# Reshaping a nanobody against a DUF3617 family protein

Our target was a DUF3617 family protein from Alphaproteobacteria: MFGQLRPGTWGIRERGEDRARRVCLRSERDLVQLRHRGQSCRRIVIEDNASAATIQYSCGGSGYGRTSIRRESPDLVQLRTDGFDGGAPFSFEAEGRRVGDCR

Our starting binder was this nanobody: QVQLVESVGGLVQPGDSLRLSCAASGPLDNIHSMAWFRQVPGKEREFVSHIDLFGMTAYADSVEGRFTISRDSAKRTVYLQMNTLAPEDTAAYYCAAYAYTYDGGKRGVEVDSWGQGTLVTVSS

Predicted structure:
């Protein structure tokens, strides 16, 4: 699935929010670890095919997550992520859309 | 709202082990995860451990390696195995359940319920 996505800057818009956050997509971690950005975490692939992936990851005391991503095109994904960020649980859905190159 | 009932705690000596349980009843179909917290009088509740429906776990640094959270979904019970207890582990221990929320179409997670608390005393 991740090899089917165009690299670049992606806008991630959480469902129910007006604005997107920008993420430079350099690796699959940049879409998987949305609440644990920049952390080196252990991951387990639950499912990974051409159109979808589900990844579990653990960051020790910083928490963990489970992210499901469905690819609609090389520039468009729908994702859901659930977990715990070391202080509170989280659950949200979001749309990711490629908007340009990374700077 | 789910109801949470913790087991009776206890008075133990340093180095001892103790196992707490938290039995959940009521509508569990919207539960995201469960957790243990603890509170020393005069201080804020402190996170201890967290577990989700898939068995993923997290621990506060102060208890990692000594405490283990687990669950028996068939019995709707979450456990906290506390090993190598020290006086600083003395606290009231609380079970919490977190539920999904859908506010204005936005998915989230918030605390659904707390247990009554159970006292664990580790002698000094």
């Amino acid at each position: 699935m991740f090899g089917q996505l165009r690299p670049g800057t992606w806008g991630i818009r959480e469902r129910g929010e007006d604005r997107a956050r920008r993420v430079c997509l350099r690796s699959e971690r940049d879409l998987v670890q949305l609440r644990h950005r920049g952390q080196s975490c252990r991951r387990i692939v639950i499912e990974d095919n051409a159109s979808a992936a589900t990844i579990q990851y653990s960051c020790g005391g910083s928490g963990y997550g489970r992210t499901s991503i469905r690819r609609e095109s090389p520039d468009l994904v729908q994702l859901r992520t659930d977990g715990f960020d070391g202080g509170a649980p989280f659950s949200f859905e979001a749309e990711g859309r490629r908007v340009g190159d990374c700077r | 709202q789910v109801q949470l009932v913790e087991s009776v705690g206890g008075l133990v000596q340093p180095g001892d082990s103790l196992r707490l349980s938290c039995a959940a009843s009521g509508p569990l179909d919207n539960i995201h995860s469960m957790a243990w917290f603890r509170q020393v009088p005069g201080k804020e509740r402190e996170f201890v451990s967290h577990i989700d429906l898939f068995g993923m776990t997290a621990y506060a640094d102060s208890v990692e390696g000594r405490f283990t959270i687990s669950r028996d979904s068939a019995k709707r019970t979450v456990y906290l195995q506390m090993n190598t207890l020290a006086p600083e582990d003395t606290a009231a221990y609380y079970c919490a359940a977190y539920a999904y929320t859908y506010d204005g179409g936005k998915r989230g997670v918030e605390v659904d319920s707390w247990g009554q608390g159970t006292l664990v005393t580790v002698s000094s």

The site lay mostly on the target's strands. It offered the rings of Y64, F84 and P89, the exposed backbone of G83 and F90, and charged side chains including E17, R66, R80 and D82. The nanobody met it with all three binding loops, CDR1 to CDR3, and a little framework. Residues are numbered sequentially along each chain, without an antibody numbering scheme.

Every structure and binding effect you will meet here was computed, and only experiments could confirm them. Each mutant was made from the best design so far, which I will call the parent, and compared with it.

## 1. H32W and M56L

Let's begin with H32 in CDR1, which hydrogen-bonded to the backbone of target F90, and M56 in CDR2, which lay against target Q56, S58 and Y64. With tryptophan and leucine there, predicted binding was much weaker.

W32 rested on target D82 and G83 without the histidine's bond. L56 lost target S58, although its backbone bonded to target Y64. Either swap could have been costly.

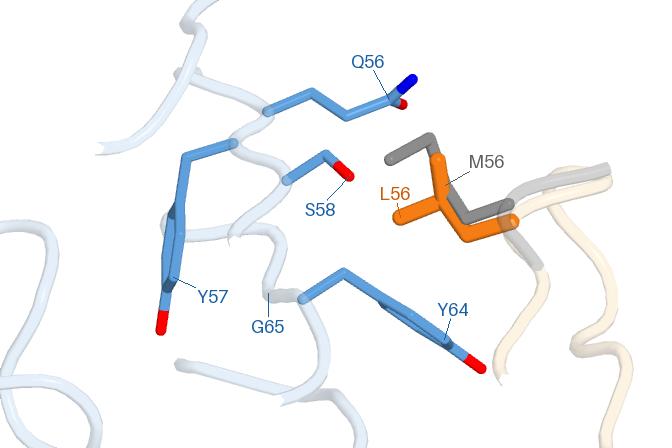
M56L beside target Q56, S58 and Y64, with the old side chain gray, the new one orange and target residues blue. These views use one predicted model apiece and draw its polar contacts as dashes; a bond that most other predictions lack is treated as absent in the text.

## 2. H32S and M56L

Now keep that leucine, and give up the histidine that bonded to target F90 for a small serine. This mutant was predicted to bind more weakly than the parent.

S32 found no lasting partner, and L56 again missed target S58. Since the drop was smaller than with tryptophan, a bulky misfit at position 32 may have cost more than a gap.

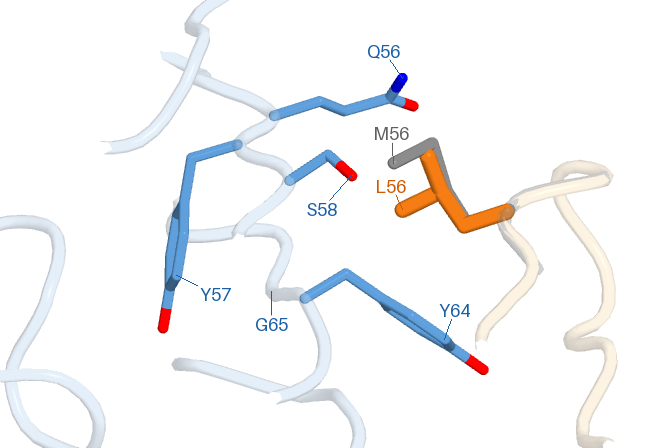
M56L with target Q56, Y57, S58, Y64 and G65.

## 3. H32Y and F54N

Here tyrosine replaced the same histidine, while asparagine replaced F54, a CDR2 ring lying against target R66. Predicted binding came out weaker.

Y32 contacted target D82 and P89 and hydrogen-bonded to the backbone of target G83, but N54 hardly reached target R66. Aromatic faces pair well with arginine, so losing that pairing may have outweighed anything the tyrosine offered.

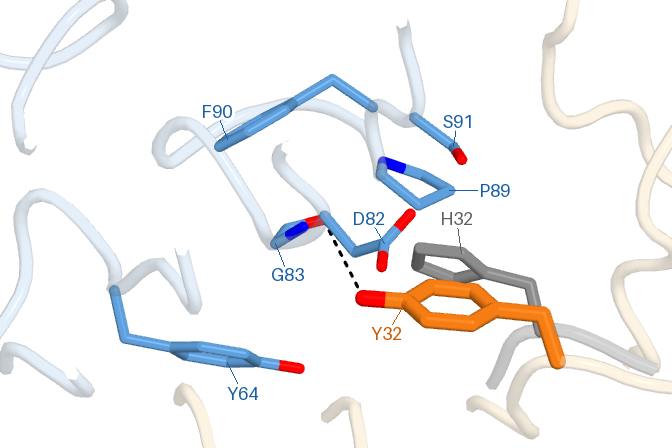
H32Y among target Y64, D82, G83, P89 and F90.

## 4. Y100F and G108A

Over in CDR3, Y100 hydrogen-bonded to target R80 and leaned on target S91, which G108 only grazed. Removing the tyrosine's hydroxyl and adding a methyl to the glycine made predicted binding far weaker.

F100 still met target S91 but could not make the bond, and A108 gained nothing. The binder's H32 and D52 also lost hydrogen bonds. The missing hydroxyl, a less pliable loop, or both may have shifted the fit.

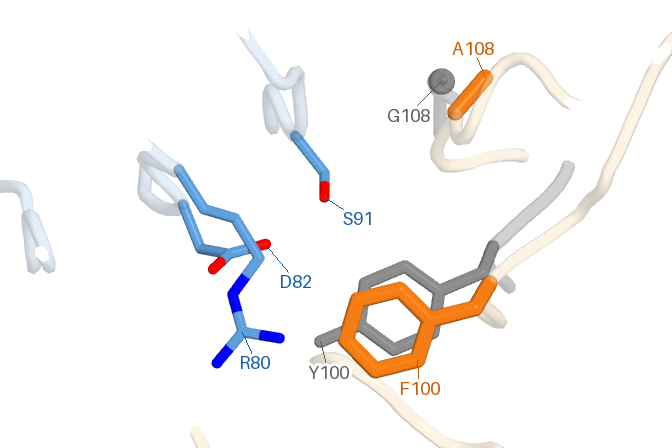
Y100F and G108A near target R80, D82 and S91.

## 5. I51P and Y59F

These CDR2 residues had only glancing contacts, I51 with target Y64 and Y59 with target G61. The mutant was predicted to bind much more weakly.

The new side chains stayed just as marginal, but their neighbours rearranged: binder F47 moved from target F84 to G87, and binder D52 lost its hold on target Y64. Proline restricts the backbone and lacks an amide hydrogen, so it plausibly distorted the start of CDR2.

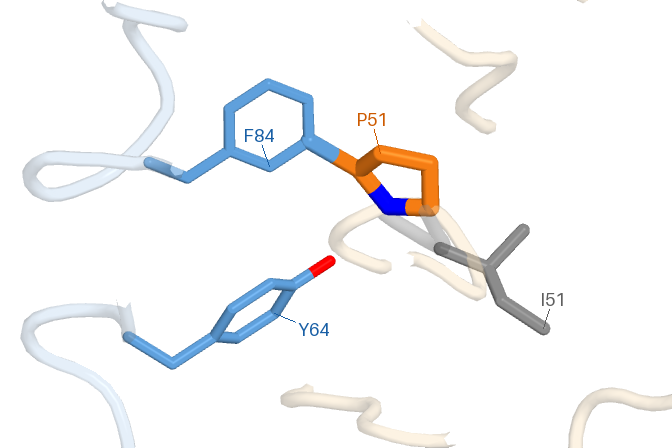
I51P with target Y64 and F84.

## 6. M34I and F54Y

M34 in CDR1 had no regular partner on the target, while F54 lay against target R66. Isoleucine and tyrosine in their places weakened predicted binding.

I34 remained uninvolved and Y54 kept the arginine contact, though the backbone of binder D52 lost its bond to target Y64. The contacts don't tell us which change mattered.

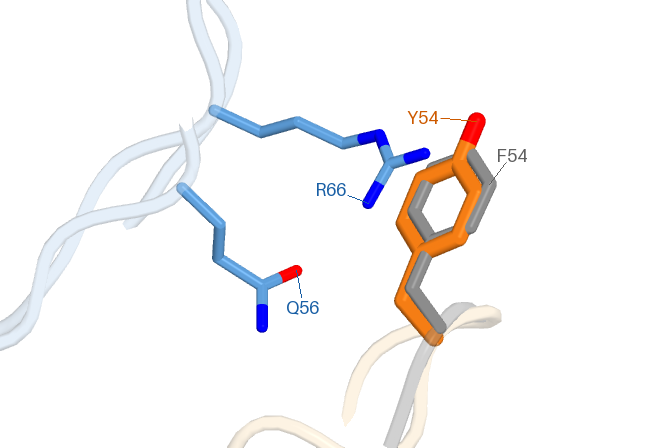
F54Y beside target Q56 and R66.

## 7. H32Y and H50T

Two histidines changed here: H32, bonded to the backbone of target F90, and H50 in CDR2, which bonded to target Y64 and touched target F84. Predicted binding was stronger, and this mutant became the parent.

Y32 again met target D82 and P89 and bonded to the backbone of target G83. T50 kept the F84 contact, while binder D52 now bonded to target Y64 through its side chain instead of its backbone. Remember that mutant 3 had the same tyrosine and the same D52 switch. The difference probably lay in keeping F54, shrinking position 50, or both.

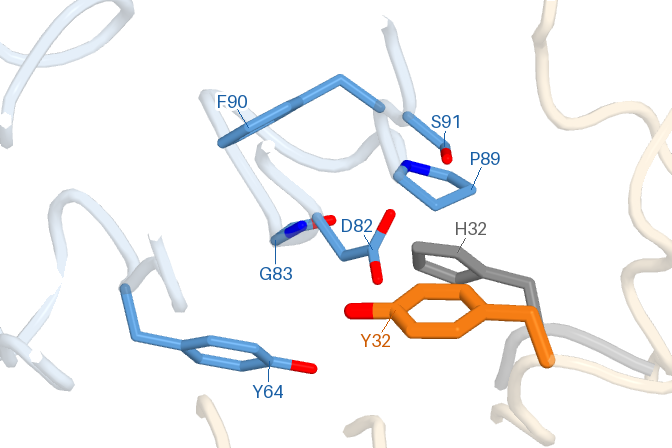
H32Y with target Y64, D82, G83, P89 and F90.

## 8. Y32D and Y98F

In this parent, Y32 sat against target D82, G83 and P89, and Y98 in CDR3 rested on that same proline. With aspartate at 32 and phenylalanine at 98, predicted binding became far weaker.

F98 kept the proline contact. D32, however, lost the tyrosine's contacts and put a negative charge near target D82, which also lost a hydrogen bond from binder Y100. Repulsion between the acids seems the likeliest explanation.

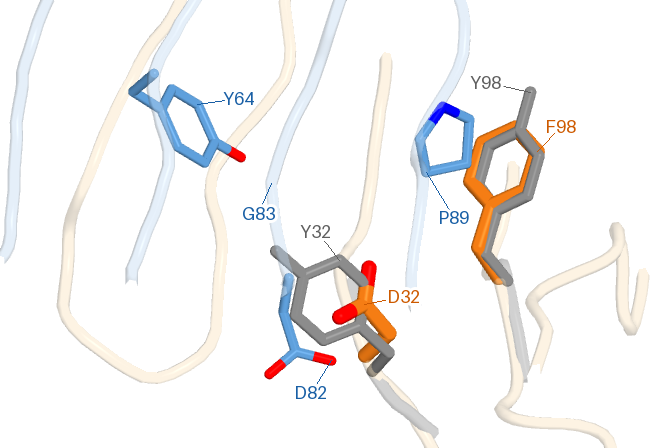
Y32D and Y98F near target Y64, D82, G83 and P89.

## 9. M56L and G108R

M56 now touched target Q56 and Y64, and G108 skimmed target S91. Exchanging them for leucine and arginine gave a mutant predicted to bind much more weakly.

L56 kept both partners, and R108 added none. Elsewhere, contacts around target F84 reshuffled, and binder Y100 lost its bond to target D82. Arginine may have strained a loop shape suited to glycine, although leucine had also appeared in earlier setbacks.

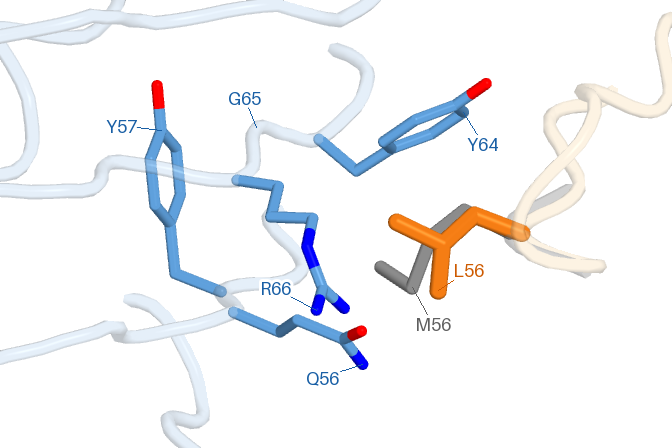
M56L among target Q56, Y57, Y64, G65 and R66.

## 10. F54L and G105A

Consider F54 again, against target R66, together with G105 in CDR3, just within reach of target R15. With leucine and alanine, predicted binding weakened sharply.

L54 still touched the arginine, and the backbone of A105 even gained a bond to target R15. But binder Y100 lost target D82, and binder R107 left target F92 and E93. Perhaps alanine displaced CDR3, or leucine was a poor substitute for a flat ring.

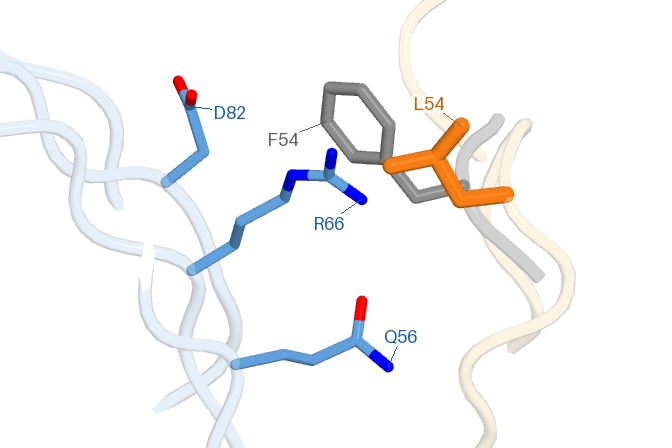
F54L with target Q56, R66 and D82.

## 11. Y98G and Y100I

Y98 covered target P89, while Y100 bonded to target D82 and touched target S91. They became glycine and isoleucine, and predicted binding was much weaker.

The mutant could not be placed reliably on the target, so I can't give you new contacts. Removing two rings and a hydrogen bond presumably took away much of CDR3's binding surface.

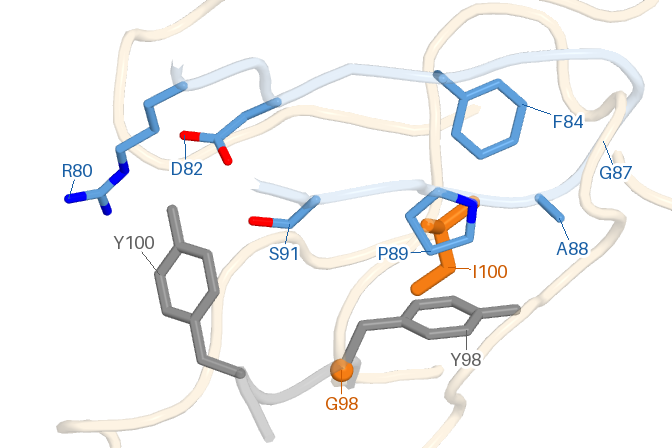
Y98G and Y100I, overlaid on the parent's pose, near target R80, D82, F84, P89 and S91.

## 12. G105P and G108P

These two glycines made only faint contact, G105 with target R15 and G108 with target S91. With proline at both, the nanobody was predicted to bind far more weakly.

No trustworthy arrangement of the complex emerged. Glycine allows backbone angles that proline forbids, so the loop may have been unable to adopt its earlier shape.

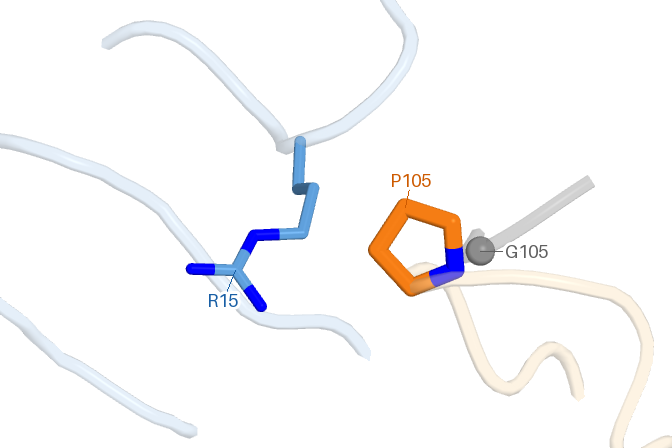
G105P beside target R15.

## 13. T57V and G108S

T57 in CDR2 brushed target Y64, much as G108 brushed target S91. Valine and serine in their places left predicted binding much weaker.

Neither made closer contact. Meanwhile binder Y100 lost its bond to target D82, and binder R107 no longer lay against target S91 and F92. Those losses in CDR3 suggest that even a small side chain at 108 disturbed the loop, though valine may have contributed.

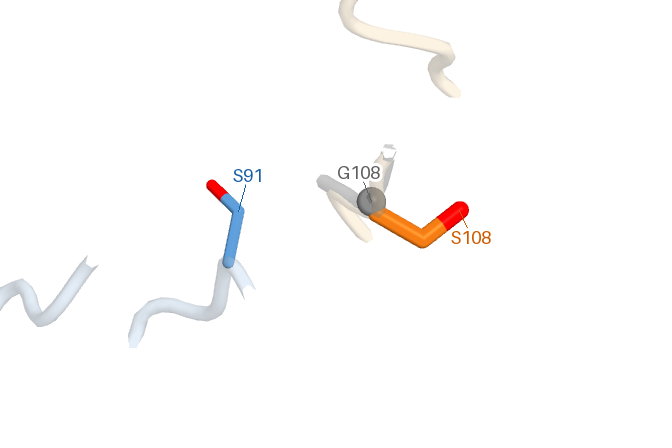
G108S beside target S91.

## 14. A58G and Y98F

A58 in CDR2 nestled against target Y64 and F84, and Y98 against target P89. One lost a methyl, the other a hydroxyl. The mutant was predicted to bind more tightly, and both changes were carried forward in the new parent.

G58 made little contact, but F98 reached target F84 as well as P89. Binder Y32 left that proline and, with binder S33, also met target F84, while binder Y100 added a bond to target R80. The trimming may have let the loops close around the target's phenylalanine, though neither change was tested alone.

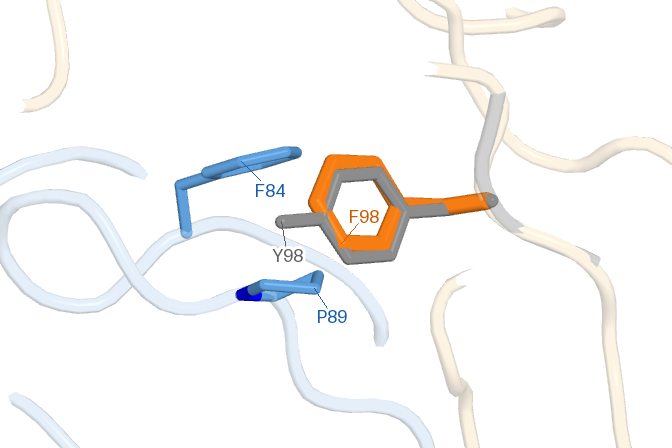
Y98F with target F84 and P89.

## 15. R107F and V109I

R107 in CDR3 formed a salt bridge with target D82, bonded to target S91, and lay along target F92, E93 and the like-charged R80. V109 touched target P89 and S91. With phenylalanine and isoleucine, predicted binding was far weaker.

F107 retained only target R80 and E93, while I109 added target F90. Binder F98 lost target F84, and binder Y100 its bond to target R80. A rigid ring, a larger neighbour, or both may have pushed CDR3 out of place.

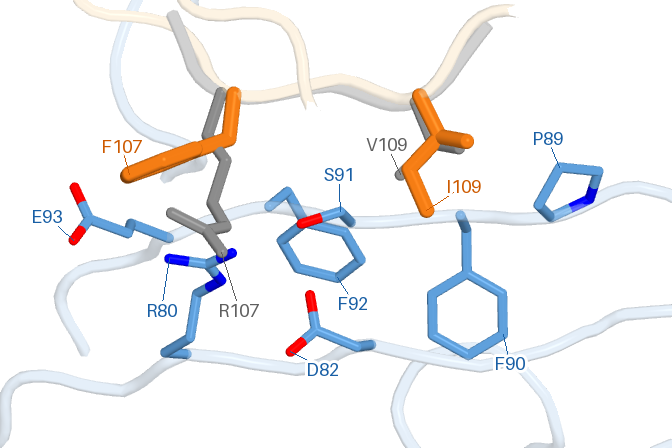
R107F and V109I among target R80, D82 and P89 through E93.

## 16. Y32N and S33L

Back in CDR1, Y32 touched target D82 and F84 and bonded to the backbone of target G83, while S33 also met target F84. Asparagine and leucine there produced much weaker predicted binding.

N32 held no persistent contact. L33 stayed on target F84, but binder F98 slipped off it, and binder D52 lost its bond to target Y64. Asparagine was probably too short to stand in for tyrosine, and leucine may have crowded its neighbours.

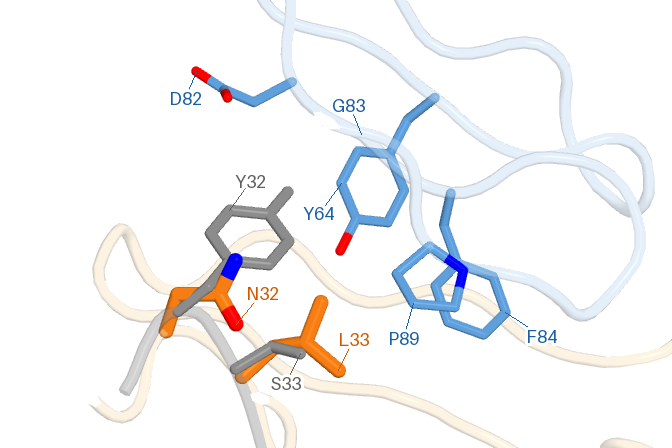
Y32N and S33L near target Y64, D82, G83, F84 and P89.

## 17. Y59G and R107K

Y59 sat at the fringe, near target G60 and G61, while R107 had its network with target R80, D82 and S91 through E93. With glycine and lysine, predicted binding was essentially unchanged, and the parent stayed.

G59 remained peripheral, and binder F47 gained target G86. K107 lost the network and was left near the positive charge of target R80. The contacts don't explain why this cost so little: perhaps a flexible cation sufficed, or the glycine compensated.

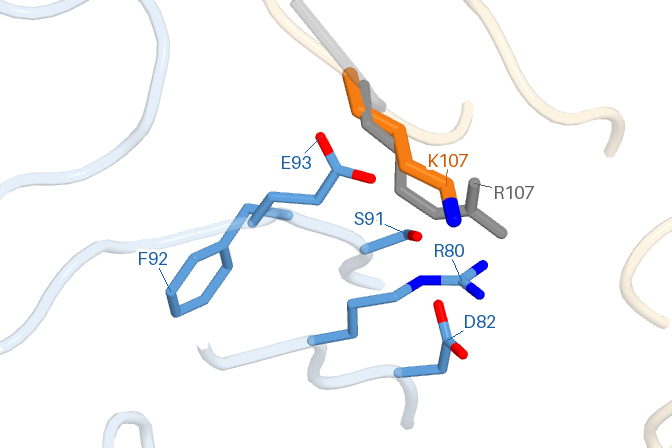
R107K with target R80, D82, S91, F92 and E93.

## 18. F98M and G108P

F98 spanned target F84 and P89, and G108 lay lightly beside target S91. With methionine and proline, the mutant was predicted to bind much more weakly.

Its position on the target was too uncertain to read contacts from. Losing the ring could have loosened the hydrophobic cluster, and proline could have bent the loop.

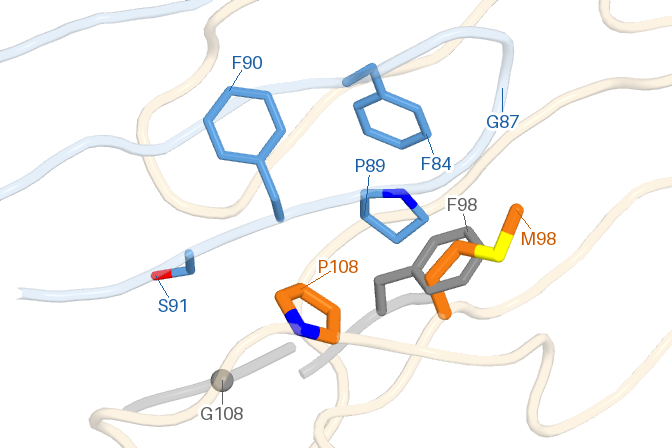
F98M and G108P near target F84, G87, P89, F90 and S91.

## What this target wants from a binder

The best design was mutant 14, carrying H32Y, H50T, A58G and Y98F. It was predicted to bind far more tightly than the starting nanobody, and its interface was modelled with confidence.

Here is its sequence: QVQLVESVGGLVQPGDSLRLSCAASGPLDNIYSMAWFRQVPGKEREFVSTIDLFGMTGYADSVEGRFTISRDSAKRTVYLQMNTLAPEDTAAYYCAAFAYTYDGGKRGVEVDSWGQGTLVTVSS

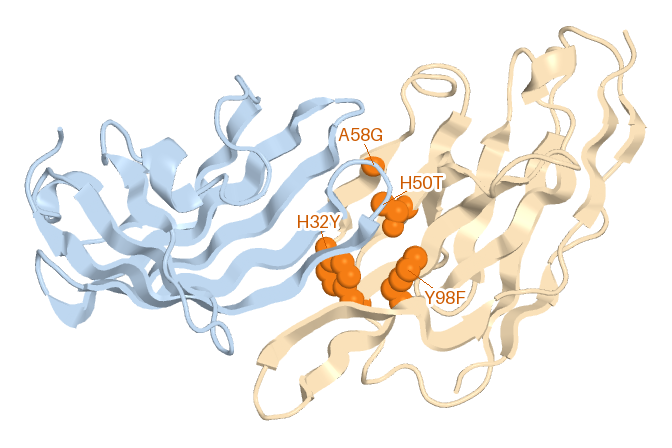
The final complex, with the target pale blue, the binder pale orange and side chains that differ from the start as orange spheres.

So what should you take away? The predictions favored surrounding target F84 with rings at binder positions 32, 47 and 98, alongside the small S33 and T50, with glycine nearby at 58. Tyrosine at 32 also had the reach to bond to the backbone of target G83. In CDR2, they favored D52 bonding to target Y64, M56 lying against that ring, and phenylalanine at 54 facing target R66.

In CDR3, the favored design used the hydroxyl of Y100 to engage target R80 and D82, K106 to pair with target E17, and V109 to cover target P89 and S91. Position 107 appeared to suit a long, positive side chain.

The predictions argued against an acid facing target D82 from position 32, against stripping the interface of its rings, and against prolines in these loops. Every mutant that replaced F54, M56 or G108 also had weaker predicted binding. Because changes came in pairs, these preferences remain inferences, but they favor leaving the CDR3 glycines alone, however little of the target they touch.